# Mutating a nanobody against a PRC-barrel domain protein

The target was a PRC-barrel domain protein from Phyllobacteriaceae.

Target sequence: MLKLKHSAFLAAALASSTAFAQGAWTKLEDNVQVPAIGATVDQVEDLDVHNASGTKIGEVDDVLGTDASTPSALVVEFEQGGAYPKEEIVVPLDQFTWENNRLTLNVDAEGVSAMEIWND

Starting nanobody, numbered sequentially along its chain: QVQLVESGGGLVQAGGSLRLSCAVSGRTFSASAMGWFRQAPGKEREFVATIGWYFGISLYADSVKGRFTISRDTAKNMVFLQMNSLKIEDTALYYCAVVLVIPLGGEVREEDVDYWGQGTQVTVSS

Folding the sequences together gives this model.
Amino acid sequence: MLKLKHSAFLAAALASSTAFAQGAWTKLEDNVQVPAIGATVDQVEDLDVHNASGTKIGEVDDVLGTDASTPSALVVEFEQGGAYPKEEIVVPLDQFTWENNRLTLNVDAEGVSAMEIWND
Amino acid sequence: QVQLVESGGGLVQAGGSLRLSCAVSGRTFSASAMGWFRQAPGKEREFVATIGWYFGISLYADSVKGRFTISRDTAKNMVFLQMNSLKIEDTALYYCAVVLVIPLGGEVREEDVDYWGQGTQVTVSS
């Protein structure tokens, strides 16, 4: 009970024992905040996605949550002609880092290929 | 070489206001977020507020929402904390913080901070 501060997403790990069992996604409205980046959903949806080497590999199409206000995943459309899937992929938010105004995906194409396909 | 210099602390009566400033020196770094933490005597350092450096969206601890406002001046590499309606429990040493790399999926935590200031004391009296 003590010392463990604020981890809204530590609470999200606990919340996965409650709501996440259904796997439903909500597209977040443009004005919802994504606190980890310090941006709105609308601003995040304009971001490019880069690999660890700094090469652009795709772009963010949507921000998803498990409720209307809690960002949990990004829908990513990847550059064609590379190793990444053609489909839009639901990529959990914890697979990214934010540094130097750049969104970096920290999993390779094989890892992405195992992730959920976004079909609307 | 990044140095953070806080100022604006002091003694104030409950219900009063203070404005903290933090100037960052050391060219060529690019913060992803800056913010404020505080440490009351005998307690662990706790999150107060952050602001995203590029887009300017702020996050606050529940205990300060509605009373404190974080802002930034990116041209001067400064971050500010306007503290209104101060309470005795706001008494603490206030630290400026810089975060360079943010792993998404969580709030900015003390262990995510890359650079700390030396702190500025805020004392709220009744």

The structures and binding effects described here may be plausible, but all were predicted, not measured.

## 1. Phe55Leu, Pro103Leu and Gly105Ser

With these three nanobody mutations, computed binding went down sharply. Phe55, in CDR2, had rested against target Ile37, Ala39, Gln43 and Trp98, while CDR3 residues Pro103 and Gly105 only grazed the target. Losing the broad aromatic ring was a plausible cause, but the variant had no reliable pose to inspect, and the starting design remained the parent sequence.

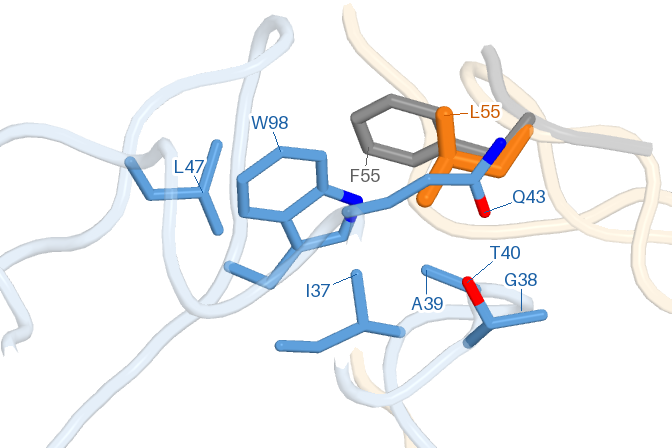
Phe55Leu laid onto the earlier pose near target Ile37, Ala39, Gln43 and Trp98, with the old side chain gray, the new one orange and target residues blue. Dashes in these pictures mark polar contacts in a single prediction; some don't hold up in repeat predictions, and the text doesn't count them.

## 2. Glu107Tyr

Computed binding stayed about level after this CDR3 mutation. Glu107 had leaned on target His6, whereas tyrosine found no lasting partner. That contact therefore seemed to contribute little, and the parent sequence kept its glutamate.

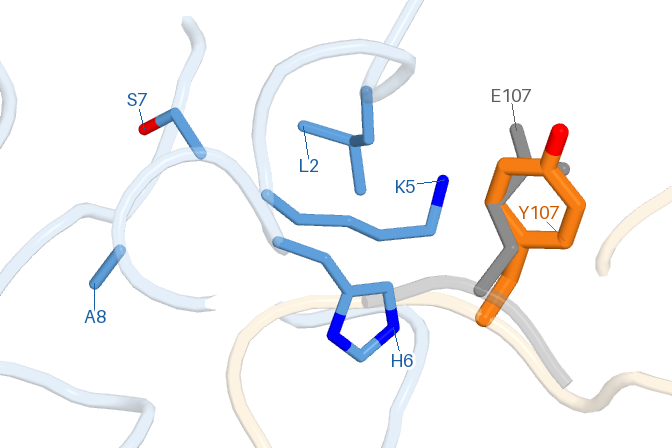
Glu107Tyr beside target Lys5, His6 and Ser7.

## 3. Phe55Asn, Leu104Tyr and Glu107Thr

This combination sent computed binding far down and was discarded. In CDR3, Leu104 had nestled among target Ala36, Ile37, Leu93 and Phe96, with a backbone hydrogen bond to Phe96. A bulkier residue there and a polar one in place of binder Phe55 could both have disrupted hydrophobic packing, though no dependable pose emerged to show it.

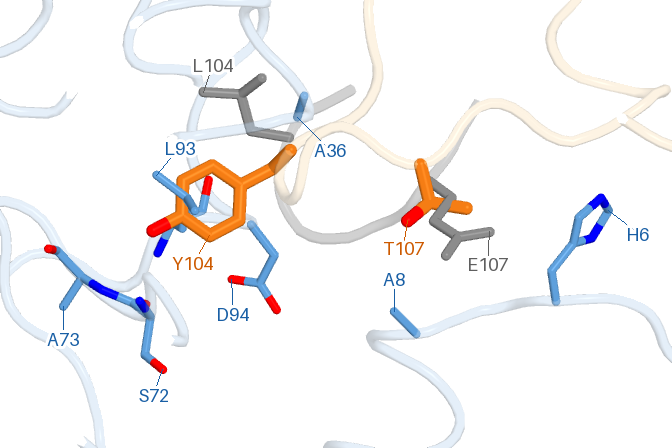
Leu104Tyr and Glu107Thr laid onto the earlier pose near target His6, Ala36, Leu93 and Asp94.

## 4. Pro103Ser

Computed binding went up with this single CDR3 mutation, which entered the parent sequence. Like proline, serine only brushed target Phe96 and Thr97, now also skimming Ala36 and Asp94.

Its neighbors shifted: binder Ile102 gained target Ile37 and binder Leu104 gained target Leu103, while binder Phe55 lost Ile37 and Leu104 lost Ala36. Proline restricts the backbone, so removing it may have let the loop settle more comfortably.

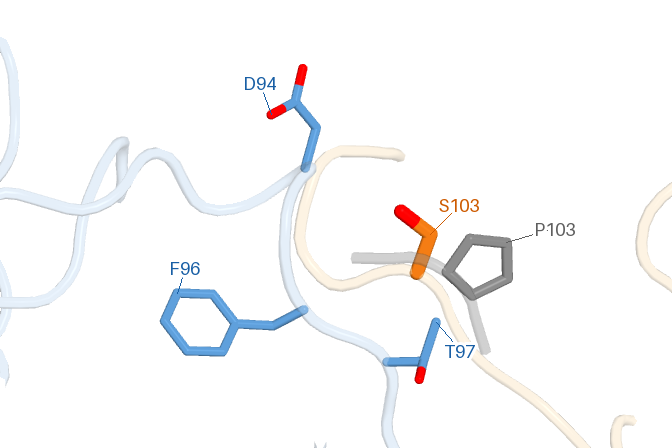
Pro103Ser beside target Asp94, Phe96 and Thr97.

## 5. Ser32Asn, Ile57Asp and Leu104Trp

Here computed binding went down steeply, and the parent sequence stood. Ser32, in CDR1, had hydrogen-bonded to the backbone of target Trp98. Ile57, in CDR2, had lain across target Gln33, Gly38, Ala39 and Thr40, bonding backbone to backbone with Gly38. Tryptophan may have been too large for the site of binder Leu104, but without a trustworthy pose the causes could not be separated.

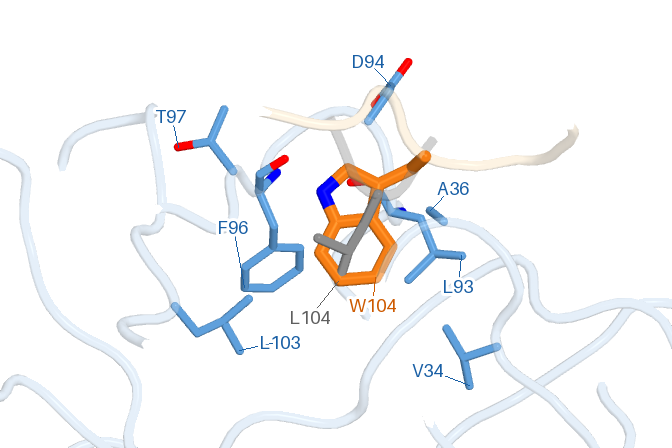
Leu104Trp laid onto the earlier pose near target Leu93, Phe96, Thr97 and Leu103.

## 6. Ser58Ala, Ile102Leu and Gly105Tyr

Together these mutations made computed binding go up, and all were carried forward. Ala58, in CDR2, grazed target Gln33 just as serine had. Leu102 kept target Ile37 and the backbone hydrogen bond to Trp98, but lost packing against Ala36 and Trp98. Tyr105 traded glycine's backbone bond to target Leu93 for side-chain contact with Leu93 and Asp94.

Nearby, binder Gly106 formed a backbone bond with target Ala36 and binder Glu107 reached Pro35, while binder Leu104 lost Thr97. The added contacts may have outweighed the losses, but no single mutation could be credited.

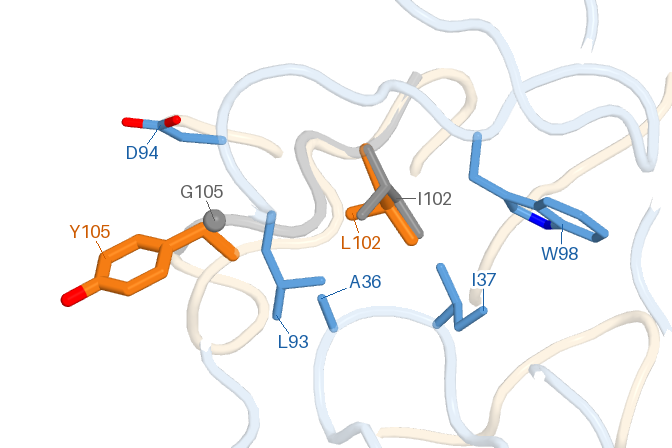
Ile102Leu and Gly105Tyr beside target Ala36, Ile37, Leu93, Asp94 and Trp98.

## 7. Ile57Phe, Leu102Phe and Tyr105Gly

Computed binding went down a long way with this set, so it was not kept. The variant removed the tyrosine lying against target Leu93 and Asp94, and placed rings at the binder positions that bonded to the backbones of target Gly38 and Trp98. Such close backbone approaches may leave little room for rings, although no convincing pose was available to check this.

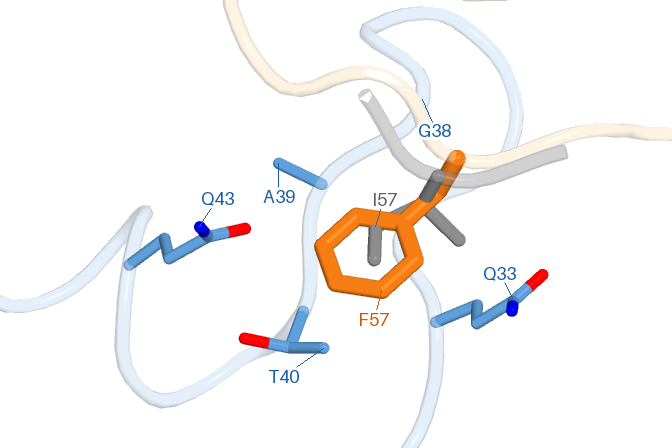
Ile57Phe beside target Gln33, Gly38, Ala39 and Thr40.

## 8. Ile57Gly, Leu102Ile and Tyr105Gly

This variant's computed binding went up, making it the parent sequence. Gly57 gave up isoleucine's packing but preserved the backbone bond to target Gly38. Ile102 regained target Ala36, and Gly105 only skimmed Leu93 and Asp94. Binder Phe55 recovered target Ile37 and binder Leu104 gained Thr97 and Trp98, while the recent contacts of binder Gly106 and Glu107 disappeared.

Two mutations were reversions, so only Gly57 and Ala58 distinguished this design from variant 4. Glycine may have eased the backbone's fit against the target, though it was not introduced alone.

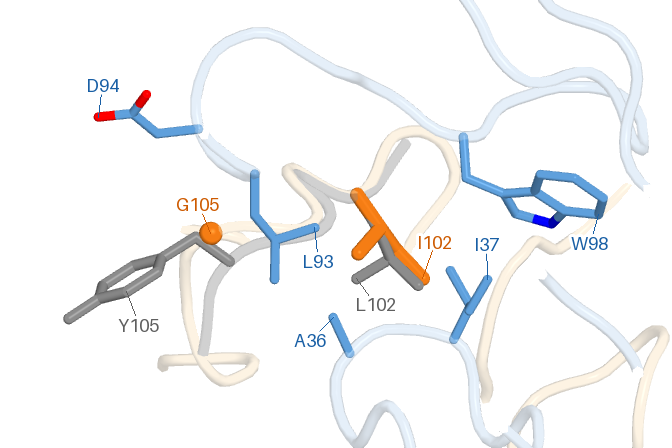
Leu102Ile and Tyr105Gly beside target Ala36, Ile37, Leu93, Asp94 and Trp98.

## 9. Tyr54Asn, Ser103Ala and Gly105His

Under these mutations computed binding went down, and the parent sequence was retained. In CDR2, Asn54 kept tyrosine's contacts with target Trp98 and Asn101 and added a hydrogen bond to Trp98. Ala103 made only light contact, and His105 rested on target Asp94.

However, binder Ser32 lost its bond to the Trp98 backbone and binder Phe55 lost target Ile37. These losses perhaps outweighed the gains, which included binder Ile102 packing against Trp98.

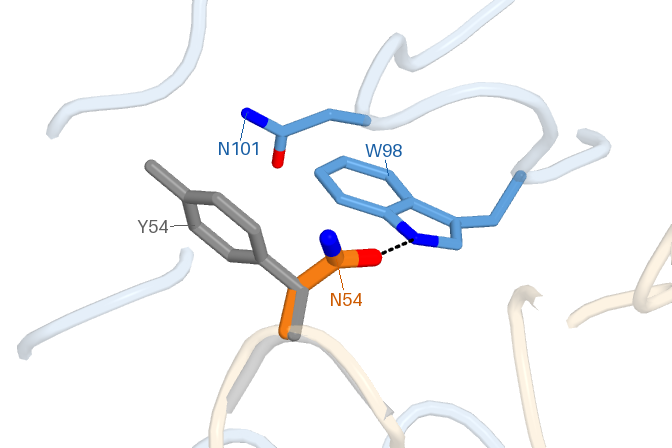
Tyr54Asn beside target Trp98 and Asn101.

## 10. Val101Thr

Exchanging this CDR3 valine for threonine left computed binding essentially unchanged, and valine stayed. The similarly shaped threonine still lay against target Thr97 and Glu99, and added a hydrogen bond to Glu99. That bond may only have repaid the cost of drawing polar groups away from water.

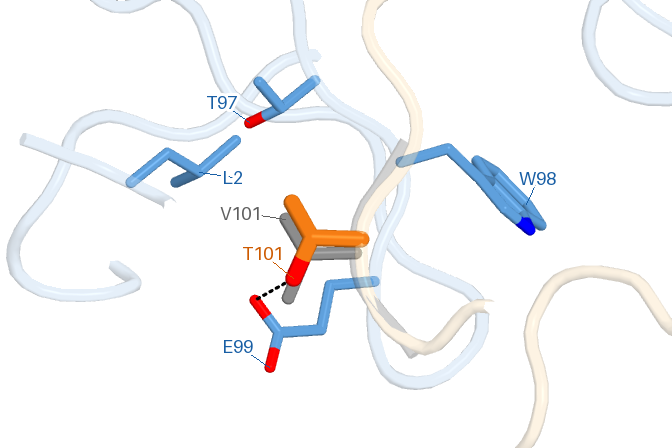
Val101Thr beside target Thr97, Trp98 and Glu99, with the old binder laid onto the new pose.

## 11. Ser32Ala, Phe55Val and Gly105Tyr

Computed binding went down markedly, and these mutations were dropped. Ala32 touched target Trp98 but lacked the hydroxyl to bond with its backbone. Val55 reached only target Gly38 and Ala39, giving up Ile37, Gln43 and Trp98. Binder Tyr54 also lost Trp98, and binder Ile102 lost Ile37.

Tyr105 again met target Leu93 and Asp94, as it had in variant 6, so the changes at binder positions 32 and 55 seemed likelier causes.

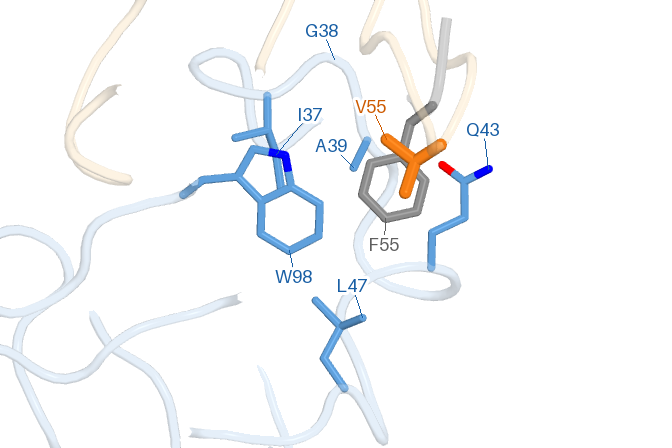
Phe55Val beside target Ile37, Gly38, Ala39, Gln43 and Trp98.

## 12. Ile102Trp, Leu104Gly and Gly106Gln

With this CDR3 trio, computed binding went far down and the parent sequence was unchanged. Tryptophan added bulk where Ile102 had fitted against target Ala36 and Ile37, and glutamine replaced a glycine that just skirted Ala36. Gly104 had no side chain to offer target Leu93, Phe96, Thr97, Trp98 and Leu103. Crowding and lost packing were both plausible, but the pose was too uncertain to tell.

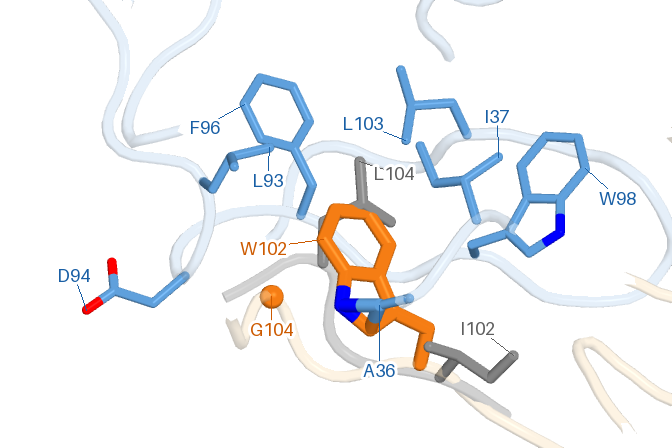
Ile102Trp and Leu104Gly beside target Ala36, Ile37, Leu93, Phe96, Trp98 and Leu103.

## 13. Leu104Ile

This mutation made computed binding go down and was not adopted. Isoleucine kept all of leucine's partners, including the backbone bond to target Phe96, and added Ile37. Binder Phe55 gained target Gly38, and binder Gly105 bonded to the backbone of Pro35. The contacts did not explain the decline; isoleucine branches closer to the backbone and may have fitted less comfortably.

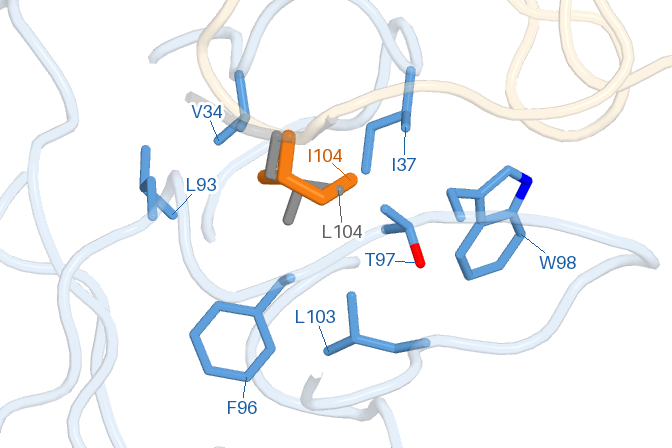
Leu104Ile beside target Ile37, Leu93, Phe96, Trp98 and Leu103.

## 14. Ala58Leu, Leu59Met and Leu104Val

For this variant computed binding went down, so the parent sequence stayed. In CDR2, Leu58 gained a hydrogen bond to target Gln33 through its backbone, and Met59 settled against Pro35 and Ala36. Binder Gly105 and Gly106 added backbone bonds to those same two residues.

Val104, however, held only target Phe96 and Thr97, losing Leu93, Trp98 and Leu103. An underfilled hydrophobic site probably cost more than the additions returned, though that mutation was not isolated.

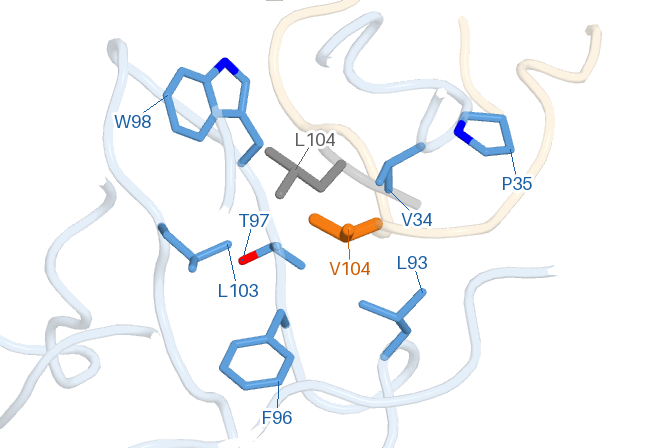
Leu104Val beside target Leu93, Phe96, Thr97, Trp98 and Leu103.

## 15. Phe55Thr

On its own, this mutation sent computed binding sharply down, and Phe55 was kept. Threonine made hydrogen bonds with target Ile37, Gly38 and Gln43, but packed against only Gly38 and Ala39. The polar contacts apparently could not replace a ring spanning target Ile37 and Trp98. This fitted the large declines in the variants carrying leucine, asparagine or valine here.

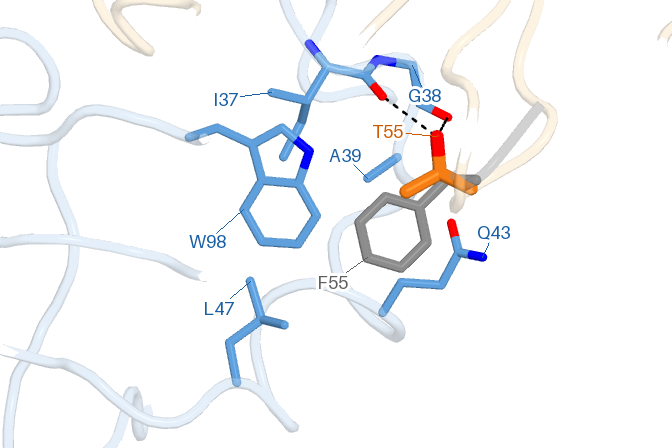
Phe55Thr beside target Ile37, Gly38, Ala39, Gln43 and Trp98.

## 16. Leu104Tyr

Computed binding went down heavily with this lone mutation, which was set aside. Tyrosine merely brushed target Asp94, losing leucine's hydrophobic contacts and the backbone bond to Phe96. Binder Val101 also lost target Thr97, and binder Ile102 lost Ile37 while gaining Trp98. The ring seemed unable to enter the leucine's site, unsettling the neighboring loop.

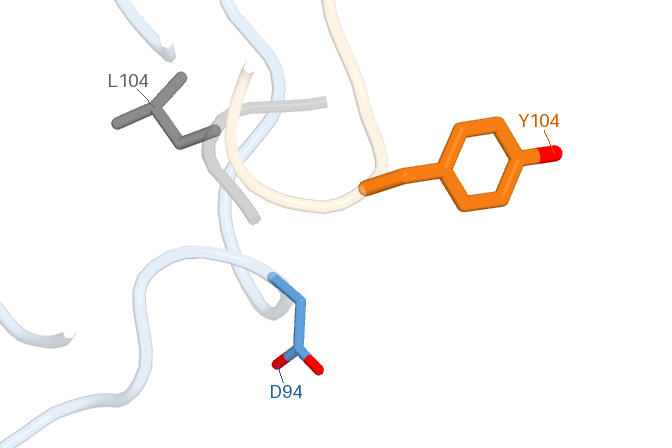
Leu104Tyr beside target Asp94, with the old binder laid onto the new pose.

## 17. Tyr54Gly, Gly57Glu and Gly106Ile

These mutations took computed binding far down, and none was carried forward. Gly54 lost target Trp98 and hardly reached Asn101. Glu57 kept the backbone bond to target Gly38, hydrogen-bonded to Gln33 and lay along Gly38, Ala39 and Thr40. Ile106, like glycine, only grazed target Ala36.

Binder Phe55 meanwhile exchanged target Ile37 for Leu47. That shift and the missing tyrosine ring may both have contributed.

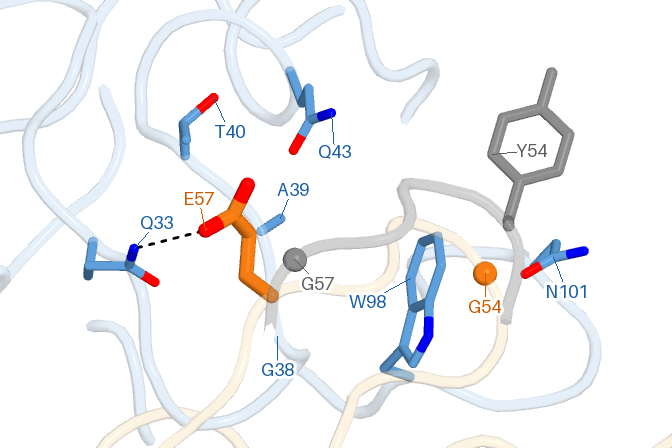
Gly57Glu and Tyr54Gly beside target Gln33, Gly38, Thr40, Trp98 and Asn101.

## 18. Gly57Gln

With glutamine here, computed binding went down, and glycine remained. Gln57 preserved the backbone bond to target Gly38, added a hydrogen bond to Gln33 and spread over Gln33, Gly38, Ala39 and Thr40. Yet binder Phe55 again swapped target Ile37 for Leu47, as it had alongside Glu57. A long side chain here may have nudged that ring from its preferred seat.

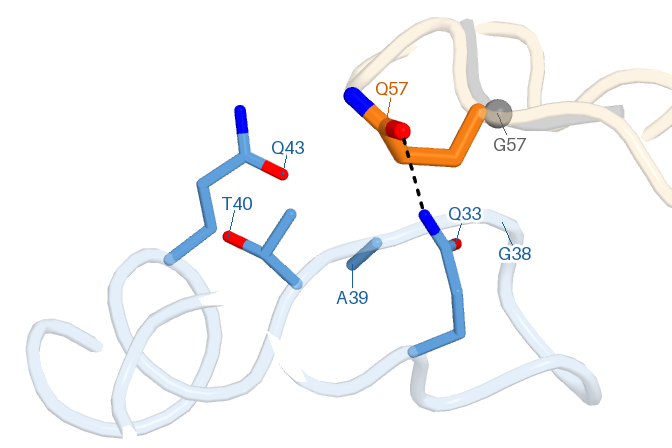
Gly57Gln beside target Gln33, Gly38, Ala39 and Thr40.

## The best design and what the target wants

Variant 8 was the best overall. It differed from the start by Ile57Gly, Ser58Ala and Pro103Ser, and had far higher computed binding and a confidently predicted interface.

Final sequence: QVQLVESGGGLVQAGGSLRLSCAVSGRTFSASAMGWFRQAPGKEREFVATIGWYFGGALYADSVKGRFTISRDTAKNMVFLQMNSLKIEDTALYYCAVVLVISLGGEVREEDVDYWGQGTQVTVSS

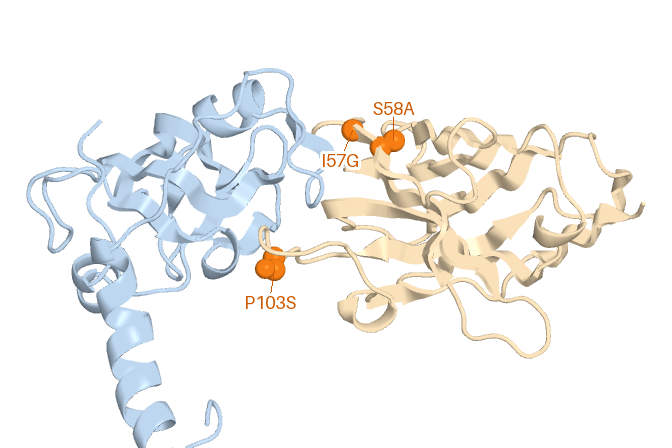
The whole final complex, with the target pale blue, the binder pale orange and the side chains that differ from the start as orange spheres.

The predictions favored two hydrophobic anchors on the binder: phenylalanine at 55, against target Ile37, Ala39, Gln43 and Trp98, and leucine at 104, among target Leu93, Phe96, Thr97, Trp98 and Leu103. Backbone hydrogen bonds accompanied them, joining binder Gly57, Ile102 and Leu104 to target Gly38, Trp98 and Phe96, respectively.

Around this core, the favored binder had glycine at 57, serine rather than proline at 103, and an aliphatic residue at 102 beside target Ile37. Its Tyr54 covered target Trp98 and Asn101, while its Ser30 and Ser32 hydrogen-bonded to target Asn100 and the Trp98 backbone, though none of these three was tested alone. Binder position 101 accepted valine or threonine, and the side chain at 107 seemed to matter little.

The predictions argued against smaller or polar residues at binder position 55, any of the tested replacements for Leu104, long side chains at 57 and, less certainly, rings at 102. Extra hydrogen bonds did not make up for disturbing either anchor.